# Designing a minibinder for a zinc ribbon domain-containing protein

The target is a bacterial zinc ribbon domain-containing protein.

Target sequence: MLSTVLKYLEEKHYCPHCSGDLVLCHAPAVHVGDGLGWGSEYLFICLNDRCPLFVKGWDYIANQYGHVGSYRYMEIPNSKESYSMMVVGKEAFTGSIVDIEALKRQSERYQRQQEALACLDTCVEQNDLAPALTILLDDSARIDDRKRAVGMVTKLNDLACIEPLRNHVFKDPHLQQEVNLAIAQVLAGNFVKECPYCSELIKARAMVCKHCQRELAA

Starting binder sequence: GRPPLTREQAKSILRIFKESGINREEEIKAIFKELMKYASPEVRPELRSMLHLVLTDIERFRR

This is the structural model for those sequences.
Amino acid sequence: MLSTVLKYLEEKHYCPHCSGDLVLCHAPAVHVGDGLGWGSEYLFICLNDRCPLFVKGWDYIANQYGHVGSYRYMEIPNSKESYSMMVVGKEAFTGSIVDIEALKRQSERYQRQQEALACLDTCVEQNDLAPALTILLDDSARIDDRKRAVGMVTKLNDLACIEPLRNHVFKDPHLQQEVNLAIAQVLAGNFVKECPYCSELIKARAMVCKHCQRELAA
Amino acid sequence: GRPPLTREQAKSILRIFKESGINREEEIKAIFKELMKYASPEVRPELRSMLHLVLTDIERFRR
Repeated sequence: MLSTVLKYLEEKHYCPHCSGDLVLCHAPAVHVGDGLGWGSEYLFICLNDRCPLFVKGWDYIANQYGHVGSYRYMEIPNSKESYSMMVVGKEAFTGSIVDIEALKRQSERYQRQQEALACLDTCVEQNDLAPALTILLDDSARIDDRKRAVGMVTKLNDLACIEPLRNHVFKDPHLQQEVNLAIAQVLAGNFVKECPYCSELIKARAMVCKHCQRELAA
Repeated sequence: GRPPLTREQAKSILRIFKESGINREEEIKAIFKELMKYASPEVRPELRSMLHLVLTDIERFRR
């Protein structure tokens, strides 16, 4: 959770070998679960390439184990446990450094989704298009919630939905079909149509588009 | 209790993976699960460290 990561990032952890700051990393997936892992989703790792443990570890592992690798110092969060982790090279863990700004963005998106879901069942009574559009346009939302949101958009009958829905590519073709039907129903319910040439909204009975001046079929 | 892994035992574990050509993650995990069953608490961290080395260097074992 984001709150756990924020707590860990505020903690002061130092490598006993080089005095450098430890870096918070995601534990490798192979070490999470099933009794093979360290018992934490996160690790504090010394990533200082000049750390004496890392520098001397190359010769140590070659001499003691006949293998190519070195050591990085690590600590288990919320624990007194620390270890020297065998690593294949300096790139170990660099792809798993915790990116707090990415986690914050993900958490904010999730919060907005949950707020919209809470309002979805009442959005028609409140005459509020925003919760329905938020869920419908969110590719990460559950498909069942997005389909329910299509129904709410249709009931709201608000032309403000047309441009956002036309500008979004729905990856699920069945959802795209439901959205296309909802658009058609909202246009009809407001007595308008889209010009086949310029896409501007015009009166449903218009014989000439007032925006592009082209003659229209009946 | 059982003694920690000796230096020779640790070398033997790494050599087995190099010589056998075992390079599938699930096979490697299964072997380490068996090793953990018989390992003392003092040995388990070393085995976890070796597991990390083997799995992060798995491409060397493919050749």

All structures and outcomes here are computed predictions, untested by experiment.

## Around the target's Tyr65 and His67

What do K18E, E25M and L53K do to the starting binder? Its Lys18 touches target His67 and hydrogen-bonds to the Gly66 backbone, its Glu25 has no regular partner, and its Leu53 nestles among target His67, Met86, Val87 and Val88.

These edits are expected to hurt badly, and no reliable binding position emerges. A charge in the largely nonpolar site of Leu53 is a plausible cause, though the edits cannot be separated. The starting binder remains the working design.

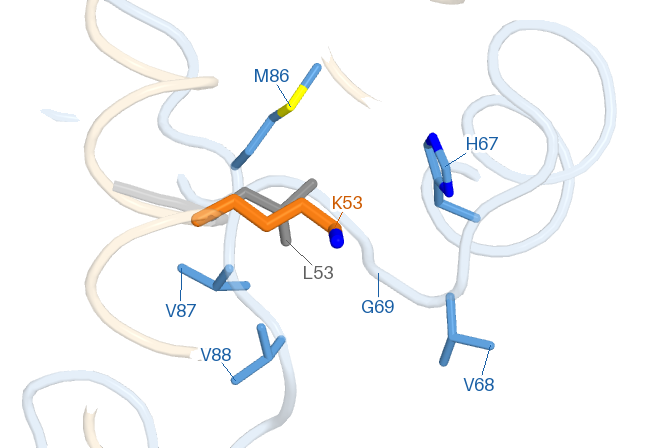
L53K near target His67, Met86, Val87 and Val88, with the old side chain gray, the new one orange and target residues blue. In every panel, a dashed line is a polar contact in that particular model; the text goes by what most predictions agree on, which may be fewer bonds.

How do P4L, K11I, K33R and H52N fare? Binder Pro4 has no lasting contact, Lys11 lies against target Gln64 and Tyr65, and Lys33 touches target Leu36 and forms a salt bridge with Asp34. Binder His52 meets target His31, Met85, Val87 and Phe93 and hydrogen-bonds to the Met86 backbone.

The combination is expected to help, and it becomes the working design. Leu4 still has no partner, Ile11 keeps target Tyr65, and Arg33 keeps target Leu36 without the salt bridge. Asn52 retains target Met85 and the backbone bond, and adds a hydrogen bond to His31. Elsewhere, binder Arg7, Leu14 and Arg15 gain hydrogen bonds, while Asp57 loses its bond to target His67. Better polar pairing may explain the gain, but no single edit can claim it.

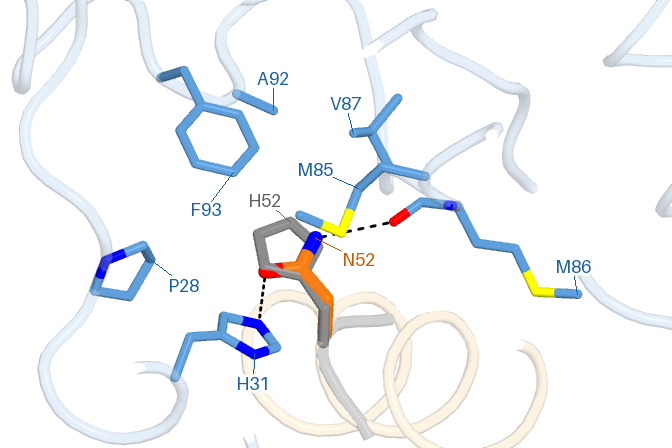
H52N with target His31, Met85, Met86, Val87 and Phe93.

What follows from L14M, M50R, L51V and L53I? Binder Leu14 contacts target Tyr65 and His67, Met50 contacts target Tyr65 and Met86, Leu51 covers target Val30 and Leu36, and Leu53 meets target His67, Met86 and Val88.

The set is expected to hurt greatly, leaving the binder's placement uncertain. Arginine may be hard to bury between aromatic and sulfur-containing side chains, and the other edits may disturb the nonpolar fit.

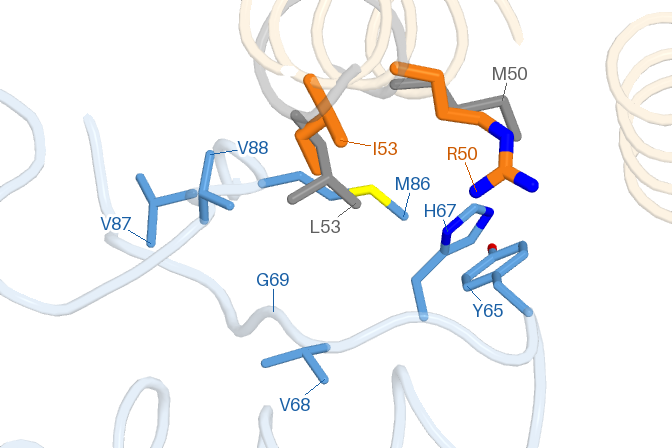
L53I and M50R with target Tyr65, His67, Met86 and Val88.

What about R7M, K18G, K29L and E46Y? Binder Arg7, Lys18 and Glu46 hydrogen-bond to target Tyr60, the Gly66 backbone and Tyr65, respectively. Binder Lys29 rests on target Val30 and Leu36.

Together they are expected to hurt severely, with no dependable model of the complex. Replacing several hydrogen-bonding side chains is probably costly, and glycine may loosen the first helix.

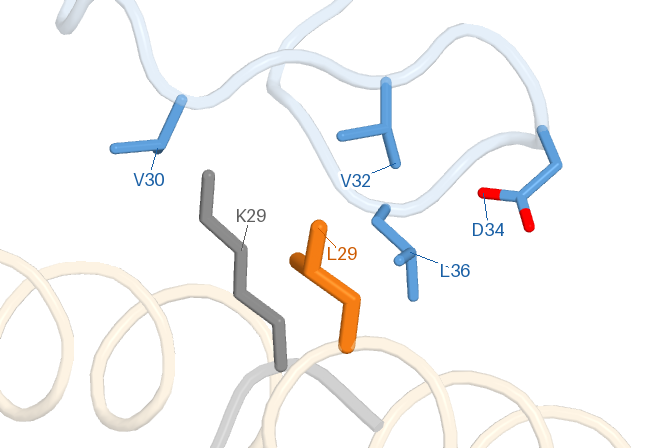
K29L with target Val30, Asp34 and Leu36.

What does L14H do alone? Binder Leu14, in the first helix, lies against target Tyr65 and His67, and its backbone hydrogen-bonds to the latter.

This edit is expected to hurt. His14 still touches target His67 but loses the bond and the Tyr65 contact, suggesting that histidine fits less well than leucine among these particular neighbours.

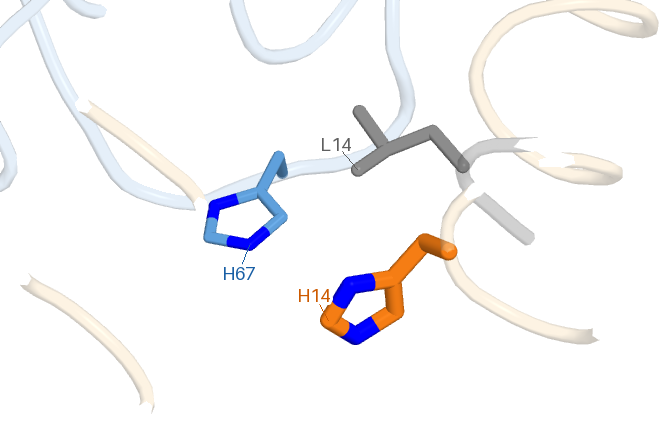
L14H beside target His67, with the old binder superimposed on the new pose.

## From the target's Val30 to Leu36

How does the binder respond to K29Y, M36I and N52D? Its Lys29 covers target Val30 and Leu36, and its Met36 grazes target Gly35 and Leu36. Its Asn52 hydrogen-bonds to target His31 and the Met86 backbone.

The changes are expected to hurt a great deal, and the binder cannot be placed reliably. One possible reason is that aspartate adds a charge and lacks asparagine's side-chain hydrogen-bond donor.

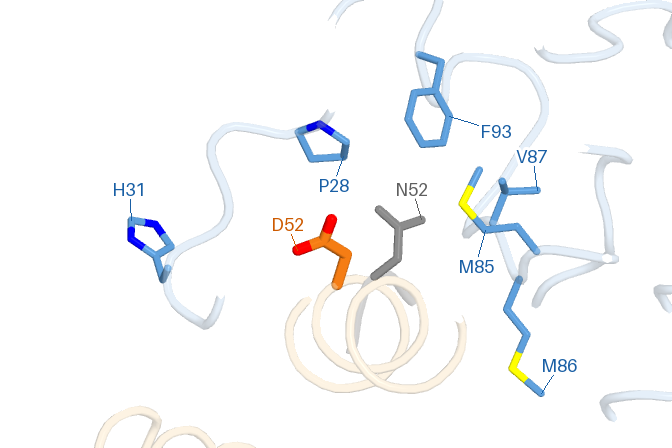
N52D with target His31, Met85 and Met86.

What comes of R7D, F32H and L51F? Binder Arg7 bonds to target Tyr60, Phe32 brushes target Leu36, and Leu51 sits against target Val30 and Leu36.

This trio is expected to hurt badly, yielding no convincing complex. Aspartate may be too short to reach target Tyr60, histidine may weaken the binder's core, and phenylalanine may crowd the interface.

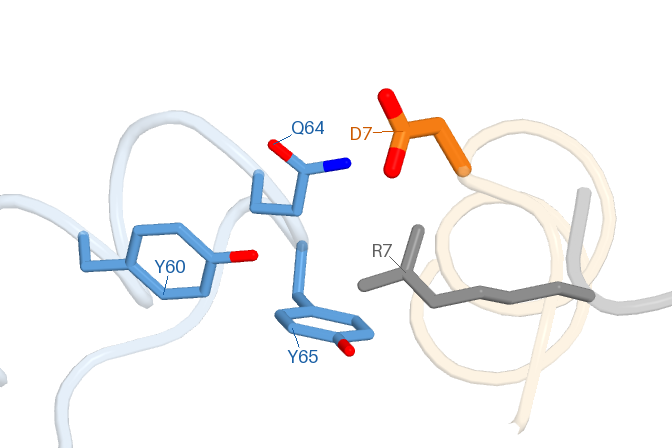
R7D with target Tyr60, Gln64 and Tyr65, the variant superimposed on the earlier design's pose.

## From the target's Tyr60 to His67

What is the effect of R15Y? Binder Arg15, in the first helix, lies along target Tyr65 and hydrogen-bonds to the backbones of Asn63 and Gln64.

By itself, the edit is expected to hurt greatly, and no trustworthy pose remains. Tyrosine probably cannot replace arginine's flexible reach and multiple donors, which suit backbone carbonyls at the end of a target helix.

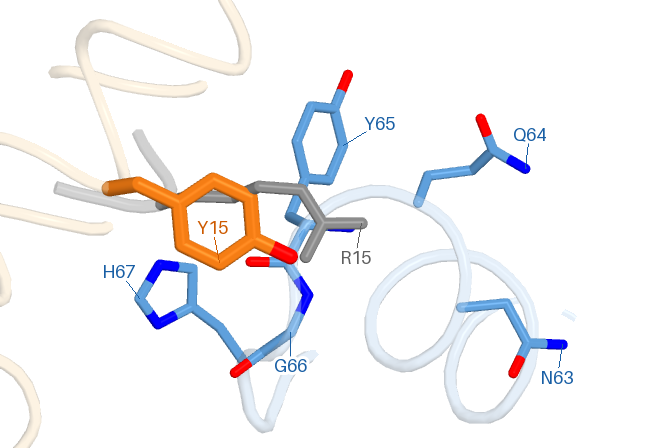
R15Y with target Asn63, Gln64 and Tyr65.

And what of R15G, which removes that same side chain from beside target Asn63, Gln64 and Tyr65?

It is expected to hurt, though less than tyrosine. Gly15 makes no lasting contact, binder Arg7 loses target Tyr60, and binder Leu14 loses target His67. Arg15 thus seems to help seat the whole first helix.

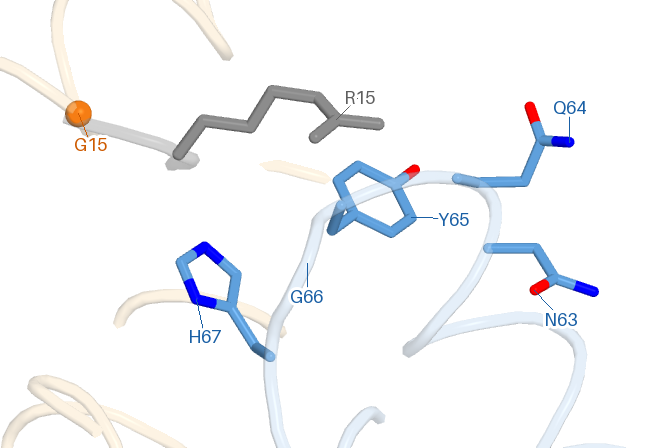
R15G with target Asn63, Gln64 and Tyr65.

Where do R7W, K29L, E46R and L53V lead? Binder Arg7 and Glu46 bond to target Tyr60 and Tyr65, respectively. Binder Lys29 touches target Val30 and Leu36, while Leu53 meets target His67, Met86 and Val88.

They are expected to hurt severely, with the binding geometry unresolved. Charge reversal at position 46 and a shorter side chain at 53 could both contribute.

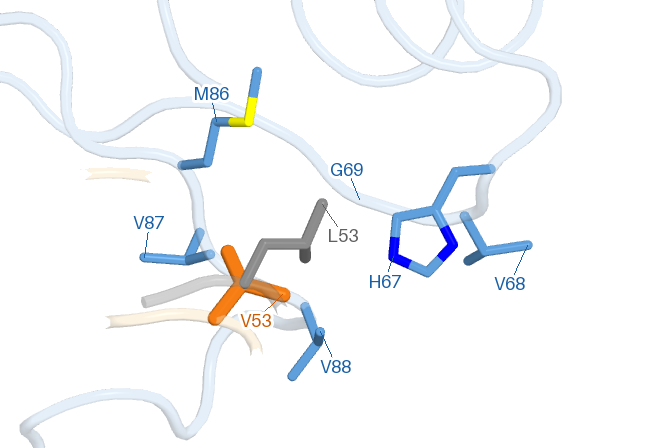
L53V with target His67, Met86, Val87 and Val88.

What happens when L14H comes with K18V and E19R? Binder Leu14 contacts target Tyr65 and His67, Lys18 touches target His67 and bonds to the Gly66 backbone, and binder Glu19 has no regular partner.

The edits are expected to help greatly, and this variant becomes the working design. His14 rests on target Tyr65 and hydrogen-bonds to His67. Binder Val18 touches that same histidine, and binder Asp57 regains its bond to it. Arg19 makes no lasting contact. Since L14H alone is unfavorable, its new neighbours may let histidine settle differently, or may supply the gain themselves.

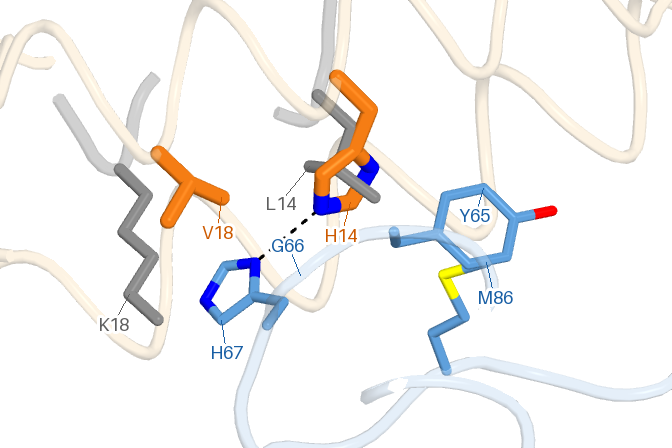
L14H and K18V with target Tyr65, Gly66 and His67.

## The target's Tyr83 to Val88 and nearby residues

How do I11K, P45A and M50E play out? Binder Ile11 touches target Tyr65, Pro45 sits against target Trp38 and Tyr83, and Met50 spans target Tyr65 and Met86.

This group is expected to hurt badly. Lys11 and Glu50 keep the same partners, but Ala45 loses target Trp38. Binder Arg7, Arg15 and Asp57 also lose contacts, with target Tyr60, Asn63 and Val88, respectively. Burying glutamate's charge may be costly even where contact persists.

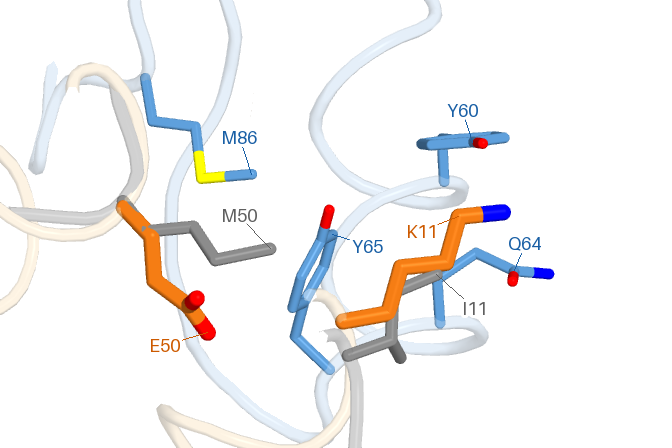
I11K and M50E with target Tyr60, Gln64, Tyr65 and Met86.

What do S49V, L53Y and R60M do in the third helix? Binder Ser49 hydrogen-bonds to the backbones of target Ser84 and Met86, Leu53 fits among target His67 and Met86 to Val88, and Arg60 touches target Val88.

They are expected to hurt greatly, and no clear binding mode is found. Valine lacks serine's hydroxyl, and tyrosine may be too bulky for the leucine site.

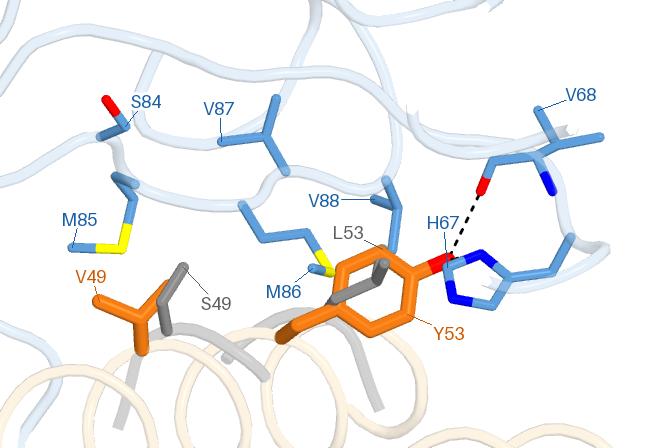
L53Y and S49V with target His67, Ser84, Met86 and Val88.

Does T56S matter? Binder Thr56, in the third helix, only skims target Val88.

The edit is expected to help, and it joins the working design. Ser56 now rests against target Val88. Dropping a methyl group may allow a closer fit, although the contacts reveal little more.

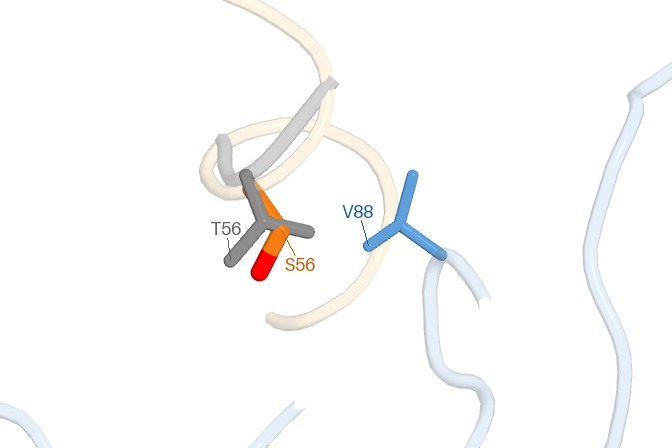
T56S beside target Val88.

What results from V18T, F32W and S49M? Binder Val18 touches target His67, Phe32 grazes target Leu36, and Ser49 bonds to the target backbone at Ser84 and Met86.

These are expected to hurt a great deal. Thr18 and Trp32 keep similar contacts, while Met49 lies against target Ser84 to Met86 without the hydrogen bonds. Binder His14 loses its bond to target His67, and binder Met36 and Pro45 lose target Leu36 and Trp38, respectively. The larger residue at 49 may be prying the surfaces apart.

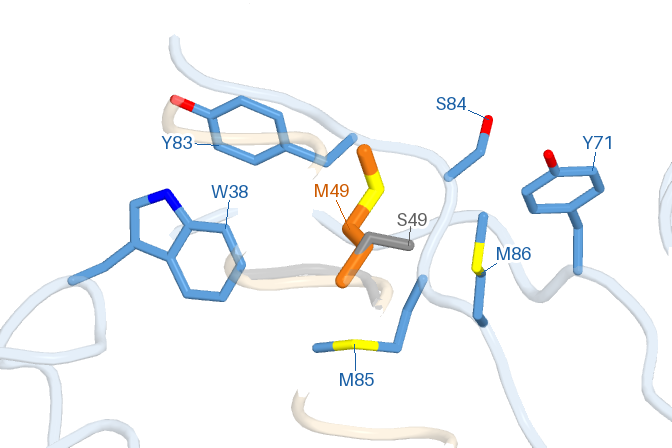
S49M with target Trp38, Tyr83, Ser84, Met85 and Met86.

## Partners of the target's Asp34 and Tyr65

How do I11M, K29M and E46Q affect the design? Binder Ile11 touches target Tyr65, and binder Glu46 hydrogen-bonds to it. Binder Lys29 covers target Val30 and Leu36 and now forms a salt bridge with Asp34.

Though fairly conservative, the edits are expected to hurt severely, leaving no credible pose. Methionine cannot form the salt bridge, and glutamine may accept tyrosine's hydrogen bond less well.

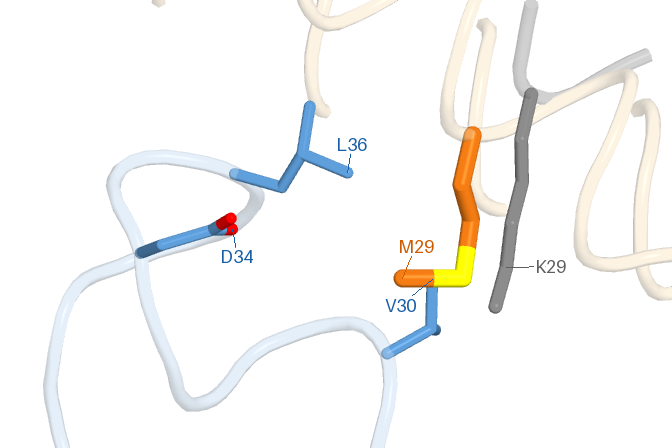
K29M with target Val30, Asp34 and Leu36.

What about I11N, R15E, E46D and L53Q? Binder Ile11, Arg15 and Glu46 surround target Tyr65, with Arg15 also bonding to the target backbone at Asn63 and Gln64. Binder Leu53 meets target His67 and Met86 to Val88.

The combination is expected to hurt badly, and the binder's position becomes uncertain. Likely reasons include polar groups in nonpolar sites, an acid facing backbone carbonyls, and a shorter reach at 46.

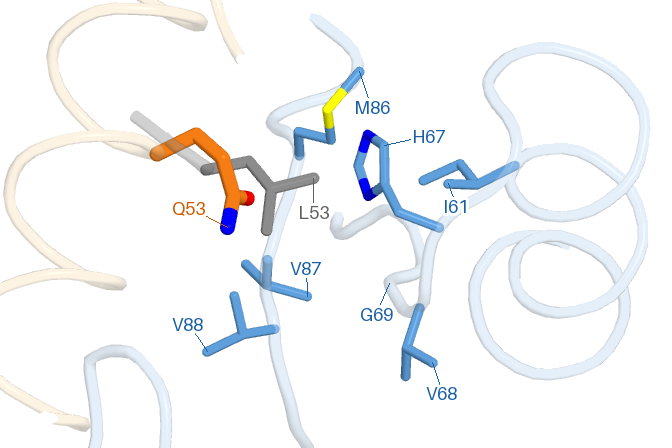
L53Q with target His67, Met86, Val87 and Val88.

## The whole interface

The best design carries P4L, K11I, L14H, K18V, E19R, K33R, H52N and T56S. Together they are expected to help greatly relative to the start, and the interface is modelled with confidence.

Its sequence is: GRPLLTREQAISIHRIFVRSGINREEEIKAIFRELMKYASPEVRPELRSMLNLVLSDIERFRR

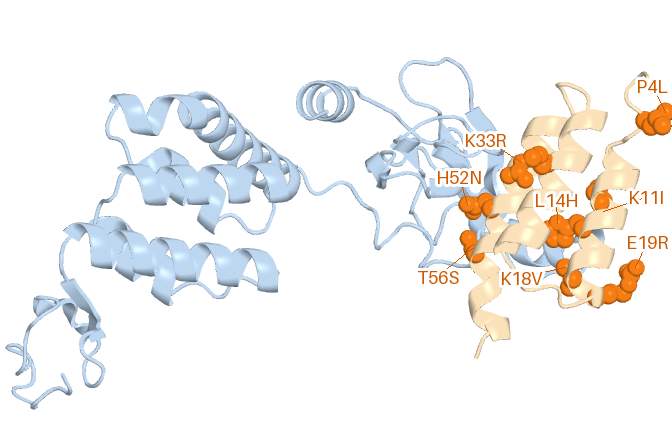
The final complex, with the target pale blue, the binder pale orange and side chains that differ from the start as orange spheres.

In the binder's first helix, the predictions favor arginine at 15 to bond to the target backbone, and histidine at 14 beside target His67 when accompanied by binder Val18 and Arg19. Binder Arg7 reaches target Tyr60, while binder Ile11, Glu46 and Met50 enclose target Tyr65.

Along the target strand, they favor small polar binder residues, Ser49, Asn52 and Ser56, around nonpolar Met50 and Leu53. Binder Lys29 and Leu51 cover target Val30 and Leu36, with the lysine also pairing with Asp34.

They disfavor tyrosine or glycine at 15, nonpolar bulk at 49, charge at 50, and replacing Arg7, Lys29, Glu46 or Leu53. Only positions 14, 15 and 56 are edited alone, so the other preferences are inferences from combined edits.